# Side-chain swaps in a minibinder against a Bacteroidales acyltransferase

## The starting design and its pose

The starting design is an 89-residue minibinder that lays its third and fourth helices against an acyltransferase from Bacteroidales. Every structure and every effect on binding described here comes from a predictive model's assessment of the interface, not from measurement.

Target sequence, possibly a single domain of the enzyme: MGKNTVINFGCYLDNRRGIYIGNNVGIAHNTKIYTLGHDLNDPKFSTKGAPVYIEDDVFIFSNALVMPGVTVGEGAIVLAGSVVTKNVEPWTIVGGNPAKKIRERNRDIDYKQVYRYWFAL

Starting binder sequence: SRARREGNRALDELRDLIKAGKKSDGRVKISDIKSVLRKLRDIARSAGDEARADMYQDLVAFFKHFGIKSMPAEDAEEMLSLLENVVNN

Modelled complex:
Amino acid sequence: MGKNTVINFGCYLDNRRGIYIGNNVGIAHNTKIYTLGHDLNDPKFSTKGAPVYIEDDVFIFSNALVMPGVTVGEGAIVLAGSVVTKNVEPWTIVGGNPAKKIRERNRDIDYKQVYRYWFAL
Amino acid sequence: SRARREGNRALDELRDLIKAGKKSDGRVKISDIKSVLRKLRDIARSAGDEARADMYQDLVAFFKHFGIKSMPAEDAEEMLSLLENVVNN
């Protein structure tokens, strides 16, 4: 776990296959990260395990789920309640179940992008 | 409702902070904004609205994590307008 990285209360980190968290990462409360599970798209329900990587400058909002084998790229934002089943591109904002890219992250006005999206619902 | 009335009183504080910022350096301190957001969080939590409480707390955590110190009063005004919709709807 890197420098200036904060993991808030209520998070569940299943590190049985490794969870690797970079510098300056924020993970808000009740977010869960799994490194083991079943492949629901495989009709044989095979067990699947793979490490999760949370790269530098990532912020994951509350009540998100990150599935085995996912890399959340540098500077990405994962919106609250998202279910992240695939890698997240660096410097993007993703949301939903399954999480999808919403937009590129604008570093000059990051807080505006966050509260506009957060409160526009 | 009580939550709506209390929420709007908390937003009046933000409105006053914006006025003060416009008279000073044109900016509003993030620490003051976070204080208002925490009040909104506590109001929502007391009303049993954990989803709204989580939303306010998430923004508090975001500002803290990225070390944002202040914002232009114009940005705070936009945020206030959005928060008014959240509190009243």
């Amino acid at each position: 776990m890197g420098k200036n990285t904060v993991i808030n209360f209520g998070c569940y980190l299943d590190n049985r296959r490794g969870i690797y968290i970079g510098n300056n990462v924020g993970i808000a409360h009740n977010t869960k990260i799994y490194t083991l599970g079943h492949d629901l798209n495989d009709p044989k329900f095979s067990t699947k395990g793979a490490p999760v990587y949370i790269e530098d400058d990532v912020f994951i909002f509350s009540n998100a789920l990150v599935m085995p084998g996912v890399t959340v790229g540098e500077g990405a934002i994962v919106l609250a309640g998202s279910v992240v089943t695939k890698n997240v591109e660096p410097w993007t904002i993703v949301g939903g179940n399954p999480a999808k890219k919403i937009r590129e992250r604008n570093r000059d006005i990051d807080y505006k992008q966050v509260y506009r999206y957060w409160f526009a619902l | 409702s009580r939550a709506r009335r209390e929420g709007n009183r908390a937003l009046d504080e933000l409105r006053d902070l914006i006025k003060a910022g416009k008279k000073s350096d044109g900016r509003v301190k993030i620490s003051d904004i976070k204080s208002v957001l925490r009040k909104l969080r506590d109001i929502a939590r007391s009303a049993g609205d954990e989803a709204r409480a989580d939303m306010y707390q998430d923004l508090v955590a975001f500002f803290k994590h990225f070390g944002i110190k202040s914002m232009p009063a114009e940005d705070a005004e936009e945020m206030l307008s959005l928060l008014e919709n959240v509190v009243n709807n």

Binder helix 3 runs across several target loops. Its Asp54, Asp58 and His65 form hydrogen bonds there, while its Phe62 sits among target Phe59, Phe61, Ile77, Asp110, Tyr111 and Val114. Helix 4 follows the target's C-terminal stretch, where binder Asp75 and Glu78 form salt bridges with Lys112 and Arg116, and nonpolar side chains cover target Tyr115 and Phe119.

Each round makes one or more swaps in the binder and is compared with the reference, the best design up to that point.

## Helix 3 and the adjoining loop

Round 1 swaps Tyr56 to Ile and His65 to Val. Tyr56 has no lasting contact with the target, whereas His65 hydrogen-bonds to the backbone of target Asn24 and Gly26 and touches Val25 and Phe59. The calculation favors the pair, which becomes the reference. Ile56 reaches target Trp118, and Val65 rests on Asn24 and Phe59, bonding to Asn24 through its own backbone. Binder Asp58 gains hydrogen bonds to target Asn8 and His29, while binder Asp54 loses its bond to Asn63. Better nonpolar packing may be responsible, but neither swap can be credited alone.

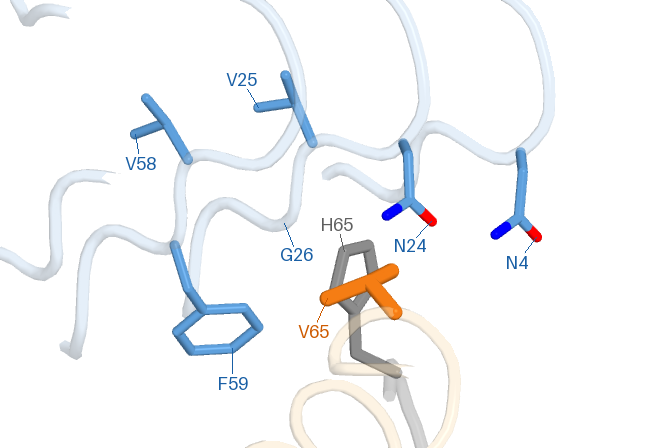
His65 to Val near target Asn24, Gly26 and Phe59, with the old side chain in gray, the new one in orange and target residues in blue. The close-ups each come from a single predicted structure, whose polar contacts are dashed; a bond that most other predictions lack is treated as absent in the text.

Round 2 combines Leu59 to Val, Lys64 to Arg and Phe66 to Met. In the reference, Leu59 touches target Trp118, Lys64 touches Val6, and Phe66 lies against Arg107, Asp110 and Tyr111. The result is a predicted gain, and all three swaps are kept. Val59 meets target Val114, Trp118 and Phe119, Arg64 adds a hydrogen bond to the backbone of Asn4, and Met66 retains only Tyr111. The less bulky residues may let the helix settle closer, although the separate contributions are unresolved.

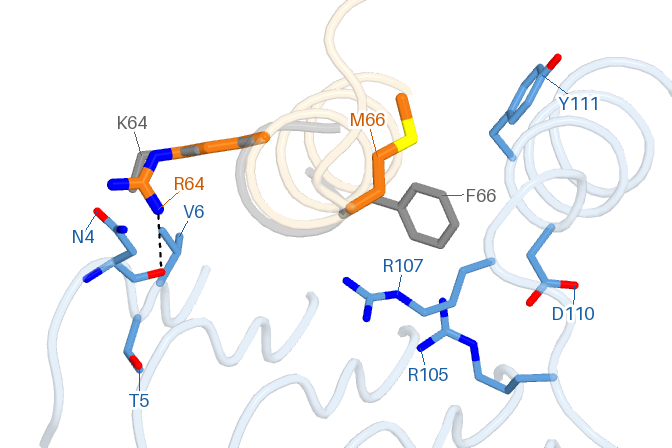
Phe66 to Met and Lys64 to Arg, with target Asn4, Val6, Arg107, Asp110 and Tyr111.

Round 3 swaps Asp54 to Gln, beside target His29, and Arg64 to Ser, where the arginine engages target Asn4 and Val6. By the model, binding is about as likely as before, so the reference stands. Gln54 still touches His29, while Ser64 only grazes target Asn24. Unless the two swaps offset each other, the arginine's contacts appear dispensable.

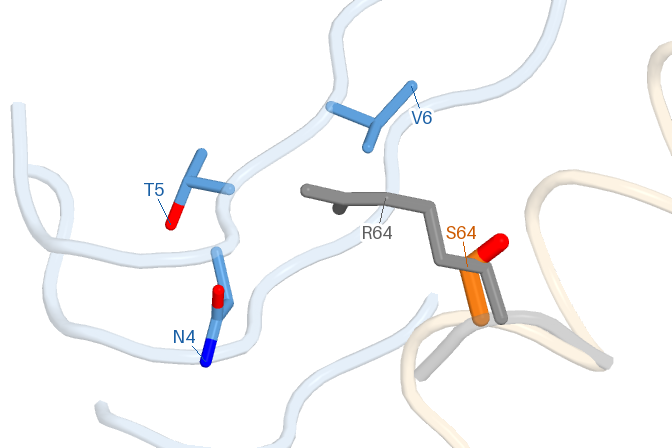
Arg64 to Ser beside target Asn4, Thr5 and Val6.

## The face toward the target's C-terminal stretch

Round 4 swaps Pro72 to Lys in the strand preceding helix 4, where the proline just brushes target Tyr111. This design is more likely to bind, by the model, and takes over as the reference. The backbone of Lys72 hydrogen-bonds to Tyr111, and binder Asp75 gains packing against target Tyr115. Proline lacks an amide hydrogen and restricts the chain, so the benefit plausibly comes from the backbone more than from the added charge.

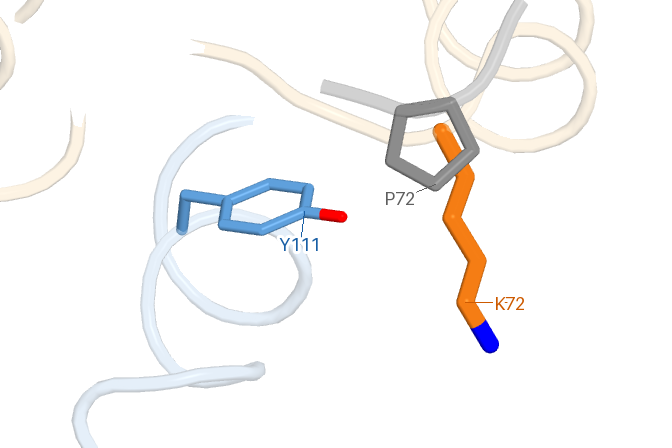
Pro72 to Lys next to target Tyr111.

Round 5 swaps Glu78 to Gln on helix 4. The glutamate hydrogen-bonds to target Tyr115 and forms a salt bridge with Arg116. A predicted loss follows, and the swap is dropped. Gln78 keeps the hydrogen bond and still touches Arg116, but its neutral amide cannot form the ion pair. Negative charge seems useful near this basic part of the target.

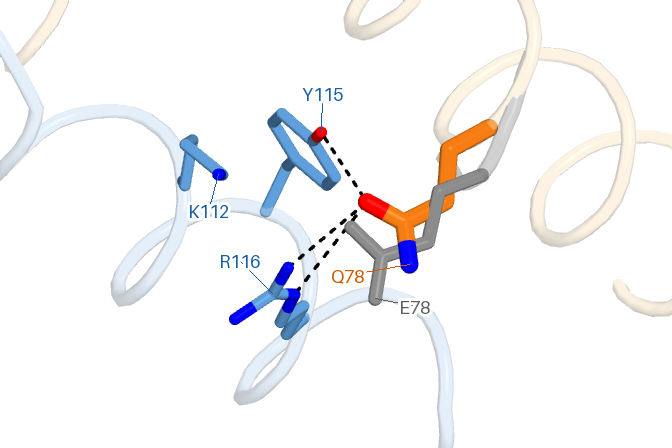
Glu78 to Gln with target Lys112, Tyr115 and Arg116.

Round 6 swaps Met55 to Tyr and Met79 to Tyr. Met55, on helix 3, contacts target Trp118 and Leu121, and Met79, on helix 4, contacts Tyr115 and Phe119. The pair is favored by the calculation and carried forward. Tyr55 fits among target His29, Phe119, Ala120 and Leu121 and hydrogen-bonds to Asn63, while Tyr79 leans on Trp118. Binder Phe62 adds contacts with target Asp110 and Trp118, although the backbone bond from Lys72 disappears. Together, the rings may hold the target's tail more snugly than flexible methionines do.

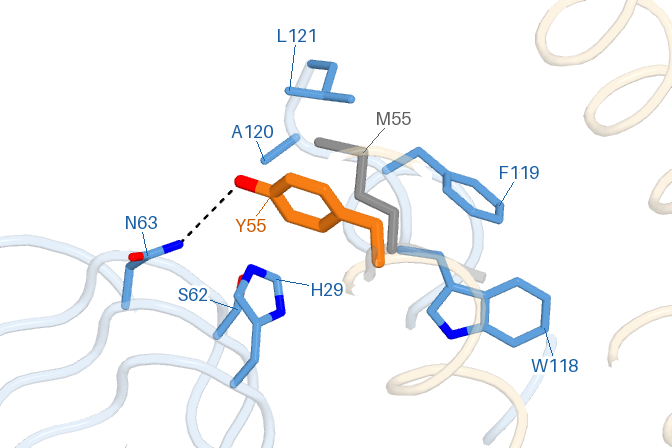
Met55 to Tyr among target His29, Asn63, Trp118, Phe119, Ala120 and Leu121.

## The aromatic center and its polar flanks

Round 7 swaps Phe62 to Tyr and Leu83 to Met. Phe62 occupies the largely nonpolar pocket that includes target Phe59, Phe61, Ile77 and Trp118, and Leu83 touches Phe119. The calculation strongly disfavors this variant, which is discarded. The model cannot place it reliably, so its contacts are unknown. Burying a hydroxyl in that pocket could be costly, but Met83 may also contribute.

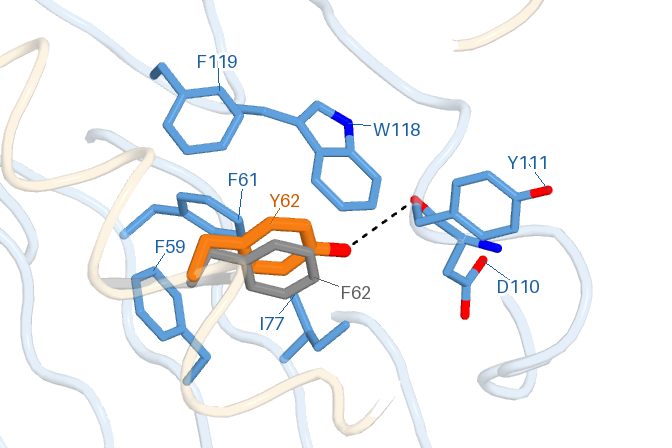
Phe62 to Tyr with target Phe59, Phe61, Ile77, Tyr111 and Trp118.

Round 8 pairs Glu50 to Arg with Asp75 to Glu. Glu50, on helix 3, makes no persistent contact. Asp75 hydrogen-bonds to target Tyr111, pairs with Lys112 and bonds through its backbone to Tyr115. The predicted loss is large, and neither swap is kept. Arg50 reaches target Phe9 and Glu75 preserves the aspartate's interactions, so the local contacts do not explain the result. Further away, binder Phe62 loses target Ile77 and Asp110, which suggests a shift in how the binder sits.

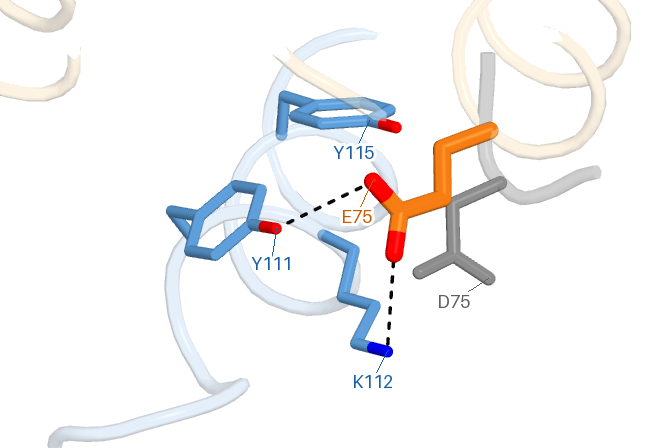
Asp75 to Glu beside target Tyr111, Lys112 and Tyr115.

Round 9 combines Glu50 to Arg with Tyr55 to Met. Of the old residues, only Tyr55 steadily engages the target, spanning His29, Asn63 and the tail. Binding becomes less likely, by the model, and the reference is retained. Arg50 scarcely reaches target Phe9, and Met55 touches Tyr117 and Leu121 with no bond to Asn63. Loss of the tyrosine's bridging contacts is a reasonable explanation, though it is not isolated here.

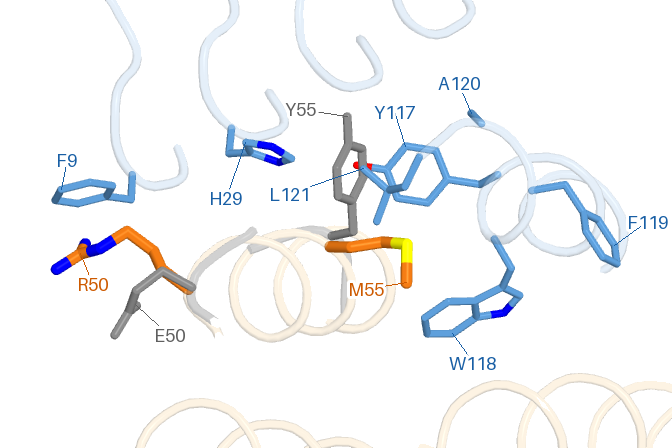
Tyr55 to Met and Glu50 to Arg, with target Phe9, His29, Tyr117 and Leu121.

Round 10 swaps Asp54 to Glu and Tyr55 to Phe. Both old residues touch target His29, and the tyrosine also bonds to Asn63. These conservative changes bring a large predicted loss and are rejected. No dependable pose emerges. The missing hydroxyl, the longer acidic side chain or both could be responsible.

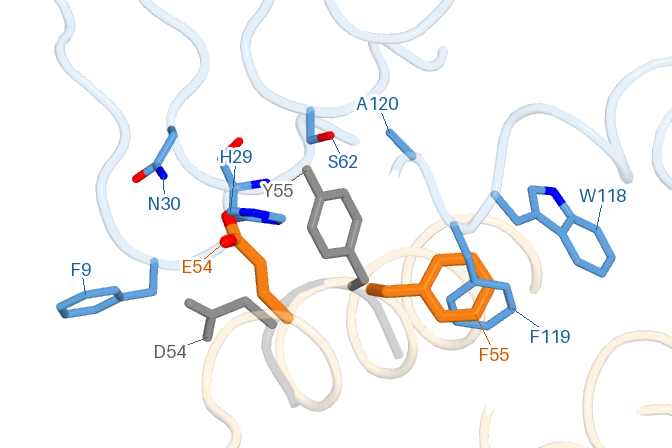
Tyr55 to Phe and Asp54 to Glu, overlaid on the reference pose near target Phe9, His29 and Phe119.

Round 11 swaps Asp75 to Glu alone, at the position that engages target Tyr111, Lys112 and Tyr115. The design is far less likely to bind, by the model, and is set aside. Glu75 keeps the Tyr111 hydrogen bond and the salt bridge but lacks the backbone bond to Tyr115. As in round 8, binder Phe62 parts from target Ile77 and Asp110. One extra methylene is thus enough for the loss, perhaps because accommodating it displaces the binder from the central pocket.

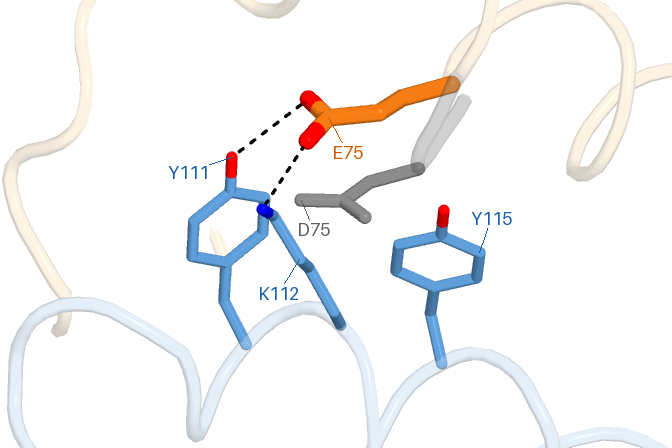
Asp75 to Glu as a single swap, with target Tyr111, Lys112 and Tyr115.

Round 12 swaps Ala61 to Ser on helix 3, where the alanine rests on target Phe59. The prediction is essentially unchanged, and Ala61 stays. Ser61 keeps that contact and adds a hydrogen bond to target Asn8, while the backbones of binder Gln57 and Arg64 lose their bonds to Asn8 and Asn4. The gain and losses may simply balance.

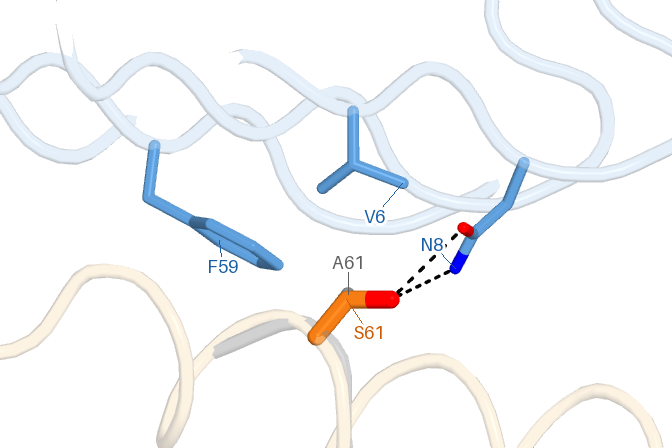
Ala61 to Ser near target Val6, Asn8 and Phe59.

Round 13 joins Tyr55 to Met with Val86 to Ile. Both old residues contact target Phe119, with Tyr55 also reaching His29, Asn63, Ala120 and Leu121. The combination is heavily disfavored by the calculation and is not adopted. Met55 and Ile86 each touch only Phe119. The reduced reach at position 55 again offers a likely reason, and the larger isoleucine may add crowding.

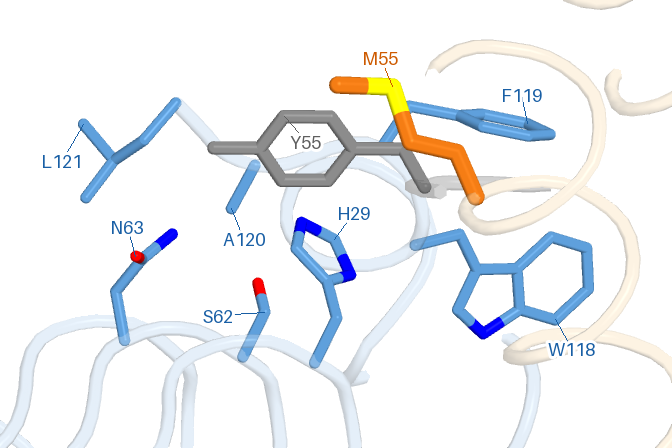
Tyr55 to Met among target His29, Asn63, Phe119 and Leu121.

## Helix 4 and the end of helix 3

Round 14 returns to Glu78 to Gln, now in a reference where the glutamate touches only target Tyr115. The model finds binding less likely, so Glu78 remains. Gln78 touches the same residue, while contacts around target Trp118 and Phe119 rearrange. With no salt bridge to break here, the ion pair of round 5 cannot explain both losses. Longer-range attraction to target Lys112 and Arg116 would fit both.

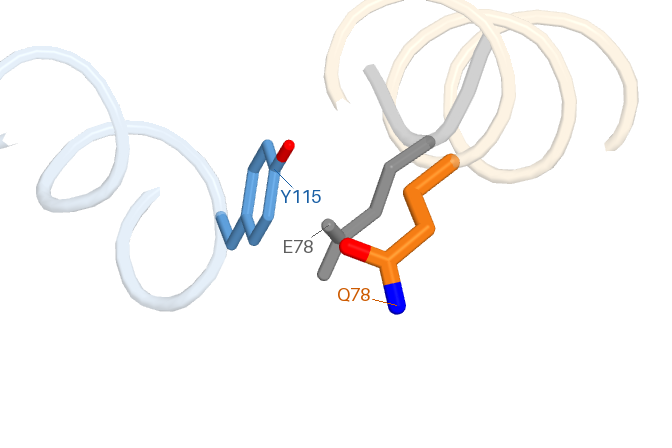
Glu78 to Gln against target Tyr115.

Round 15 restores two starting residues through Tyr55 to Met and Val65 to His. Tyr55 links the target's tail with His29 and Asn63, and Val65 sits on Asn24 and Phe59. The outcome is a predicted loss, leaving the reference in place. Met55 holds only target Phe119 and Leu121. His65 hydrogen-bonds to target Asn24 and Arg105, but binder Phe62 loses Tyr111. The added polar contacts apparently do not make up for packing lost elsewhere.

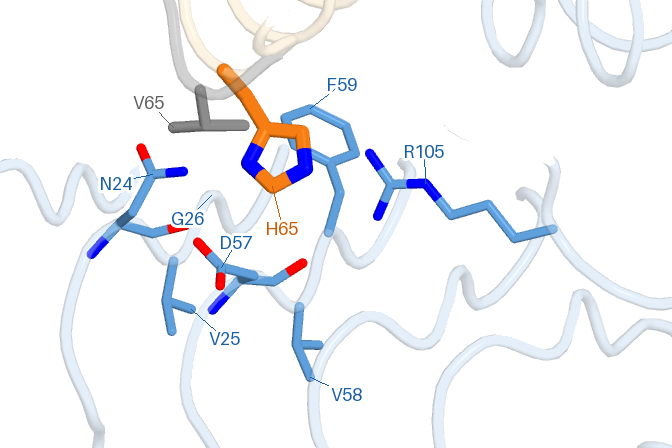
Val65 to His with target Asn24, Asp57, Phe59 and Arg105.

Round 16 swaps Asp75 to Val, replacing the carboxylate that engages target Tyr111 and Lys112. Predicted binding falls steeply, and the swap is discarded. The model finds no trustworthy placement for the variant. Valine's side chain can form neither the hydrogen bond nor the salt bridge. Taken with the glutamate results, this suggests that the site needs both the charge and the short reach of aspartate.

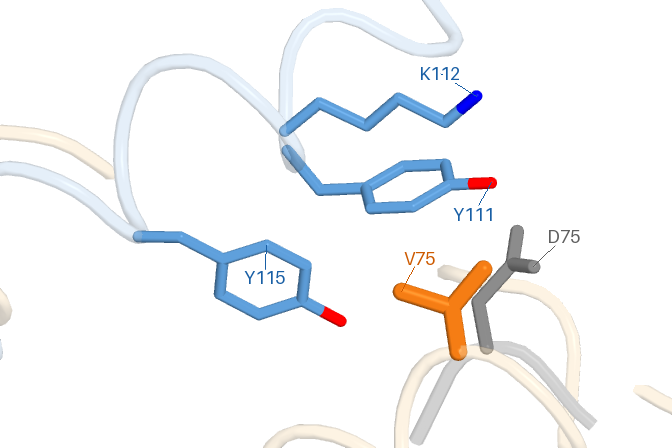
Asp75 to Val near target Tyr111, Lys112 and Tyr115.

Round 17 swaps Val65 to Asp, at the contact with target Asn24 and Phe59. The calculation sharply disfavors it, and valine is retained. The resulting pose is too uncertain to interpret. A carboxylate would probably pay to shed water beside Phe59 and might be repelled by nearby target Asp57.

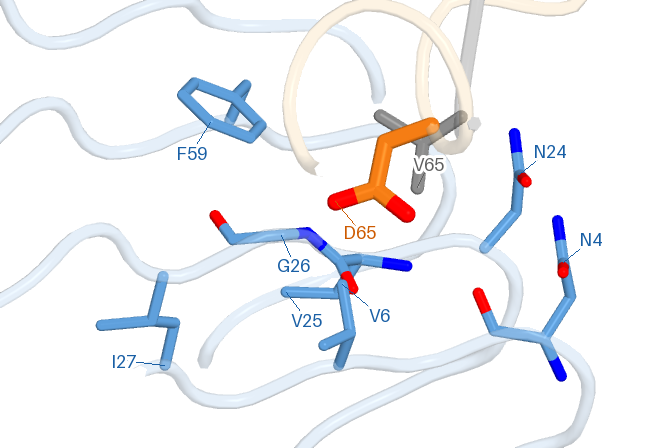
Val65 to Asp, overlaid on the reference pose beside target Asn24, Gly26 and Phe59.

Round 18 combines Ala51 to Arg, Val65 to His and Leu82 to Asp. Ala51 has no stable target partner, Val65 touches Asn24 and Phe59, and Leu82 covers Tyr115. The variant is much less likely to bind, by the model, and is not kept. Arg51 skims target Leu121, His65 again bonds to Asn24 and Arg105, and Asp82 lies against Phe119 instead of Tyr115. A charge on this aromatic surface is a plausible cause, although the three effects cannot be separated.

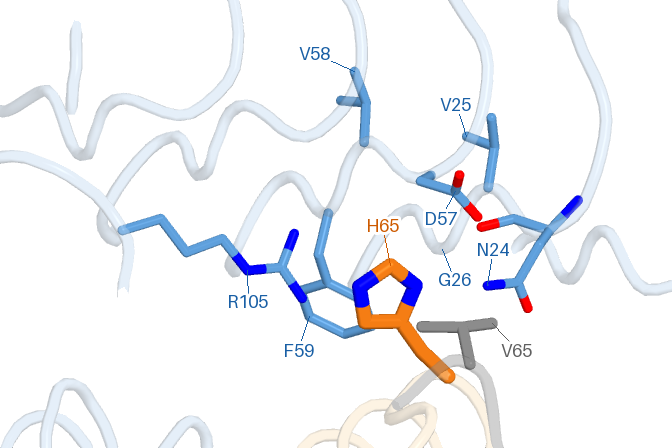
Val65 to His among target Asn24, Asp57, Val58, Phe59 and Arg105.

## The whole interface

The best design overall is the reference established in round 6, which the model finds far more likely to bind than the start. It carries Met55 to Tyr, Tyr56 to Ile, Leu59 to Val, Lys64 to Arg, His65 to Val, Phe66 to Met, Pro72 to Lys and Met79 to Tyr.

Final binder sequence: SRARREGNRALDELRDLIKAGKKSDGRVKISDIKSVLRKLRDIARSAGDEARADYIQDVVAFFRVMGIKSMKAEDAEEYLSLLENVVNN

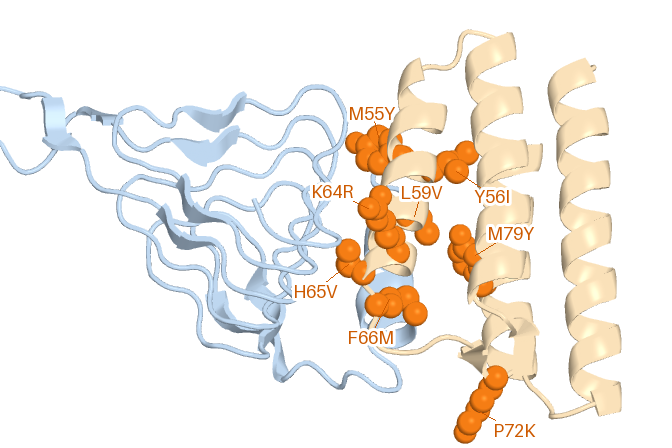
The final complex, with the target in pale blue, the binder in pale orange and side chains that differ from the start as orange spheres.

Against this target, the predictions favor a nonpolar center flanked by precisely placed polar groups. Binder Phe62 fills the pocket around target Phe59, Phe61 and Ile77. Binder Ile56, Val59, Phe63, Tyr79, Leu82, Leu83 and Val86 cover the target's Tyr115, Trp118 and Phe119. On helix 3, the favored designs have a small nonpolar residue at position 65 and a tyrosine at 55 that both contacts the target's tail and bonds to Asn63, although position 55 is only ever changed alongside others. Binder Asp58 supplies hydrogen bonds to target Asn8 and His29, but its importance is untested.

Toward helix 4, the predictions favor lysine over proline at 72, aspartate specifically at 75 and a negative charge at 78. Positions 61 and 64 appear more tolerant. The changes to avoid, by the model, are lengthening Asp75 or making it nonpolar, neutralizing Glu78 and placing an acid at 65. With less certainty, because they come in combined swaps, the same holds for adding a hydroxyl at 62, replacing Tyr55 and introducing an acid at 82.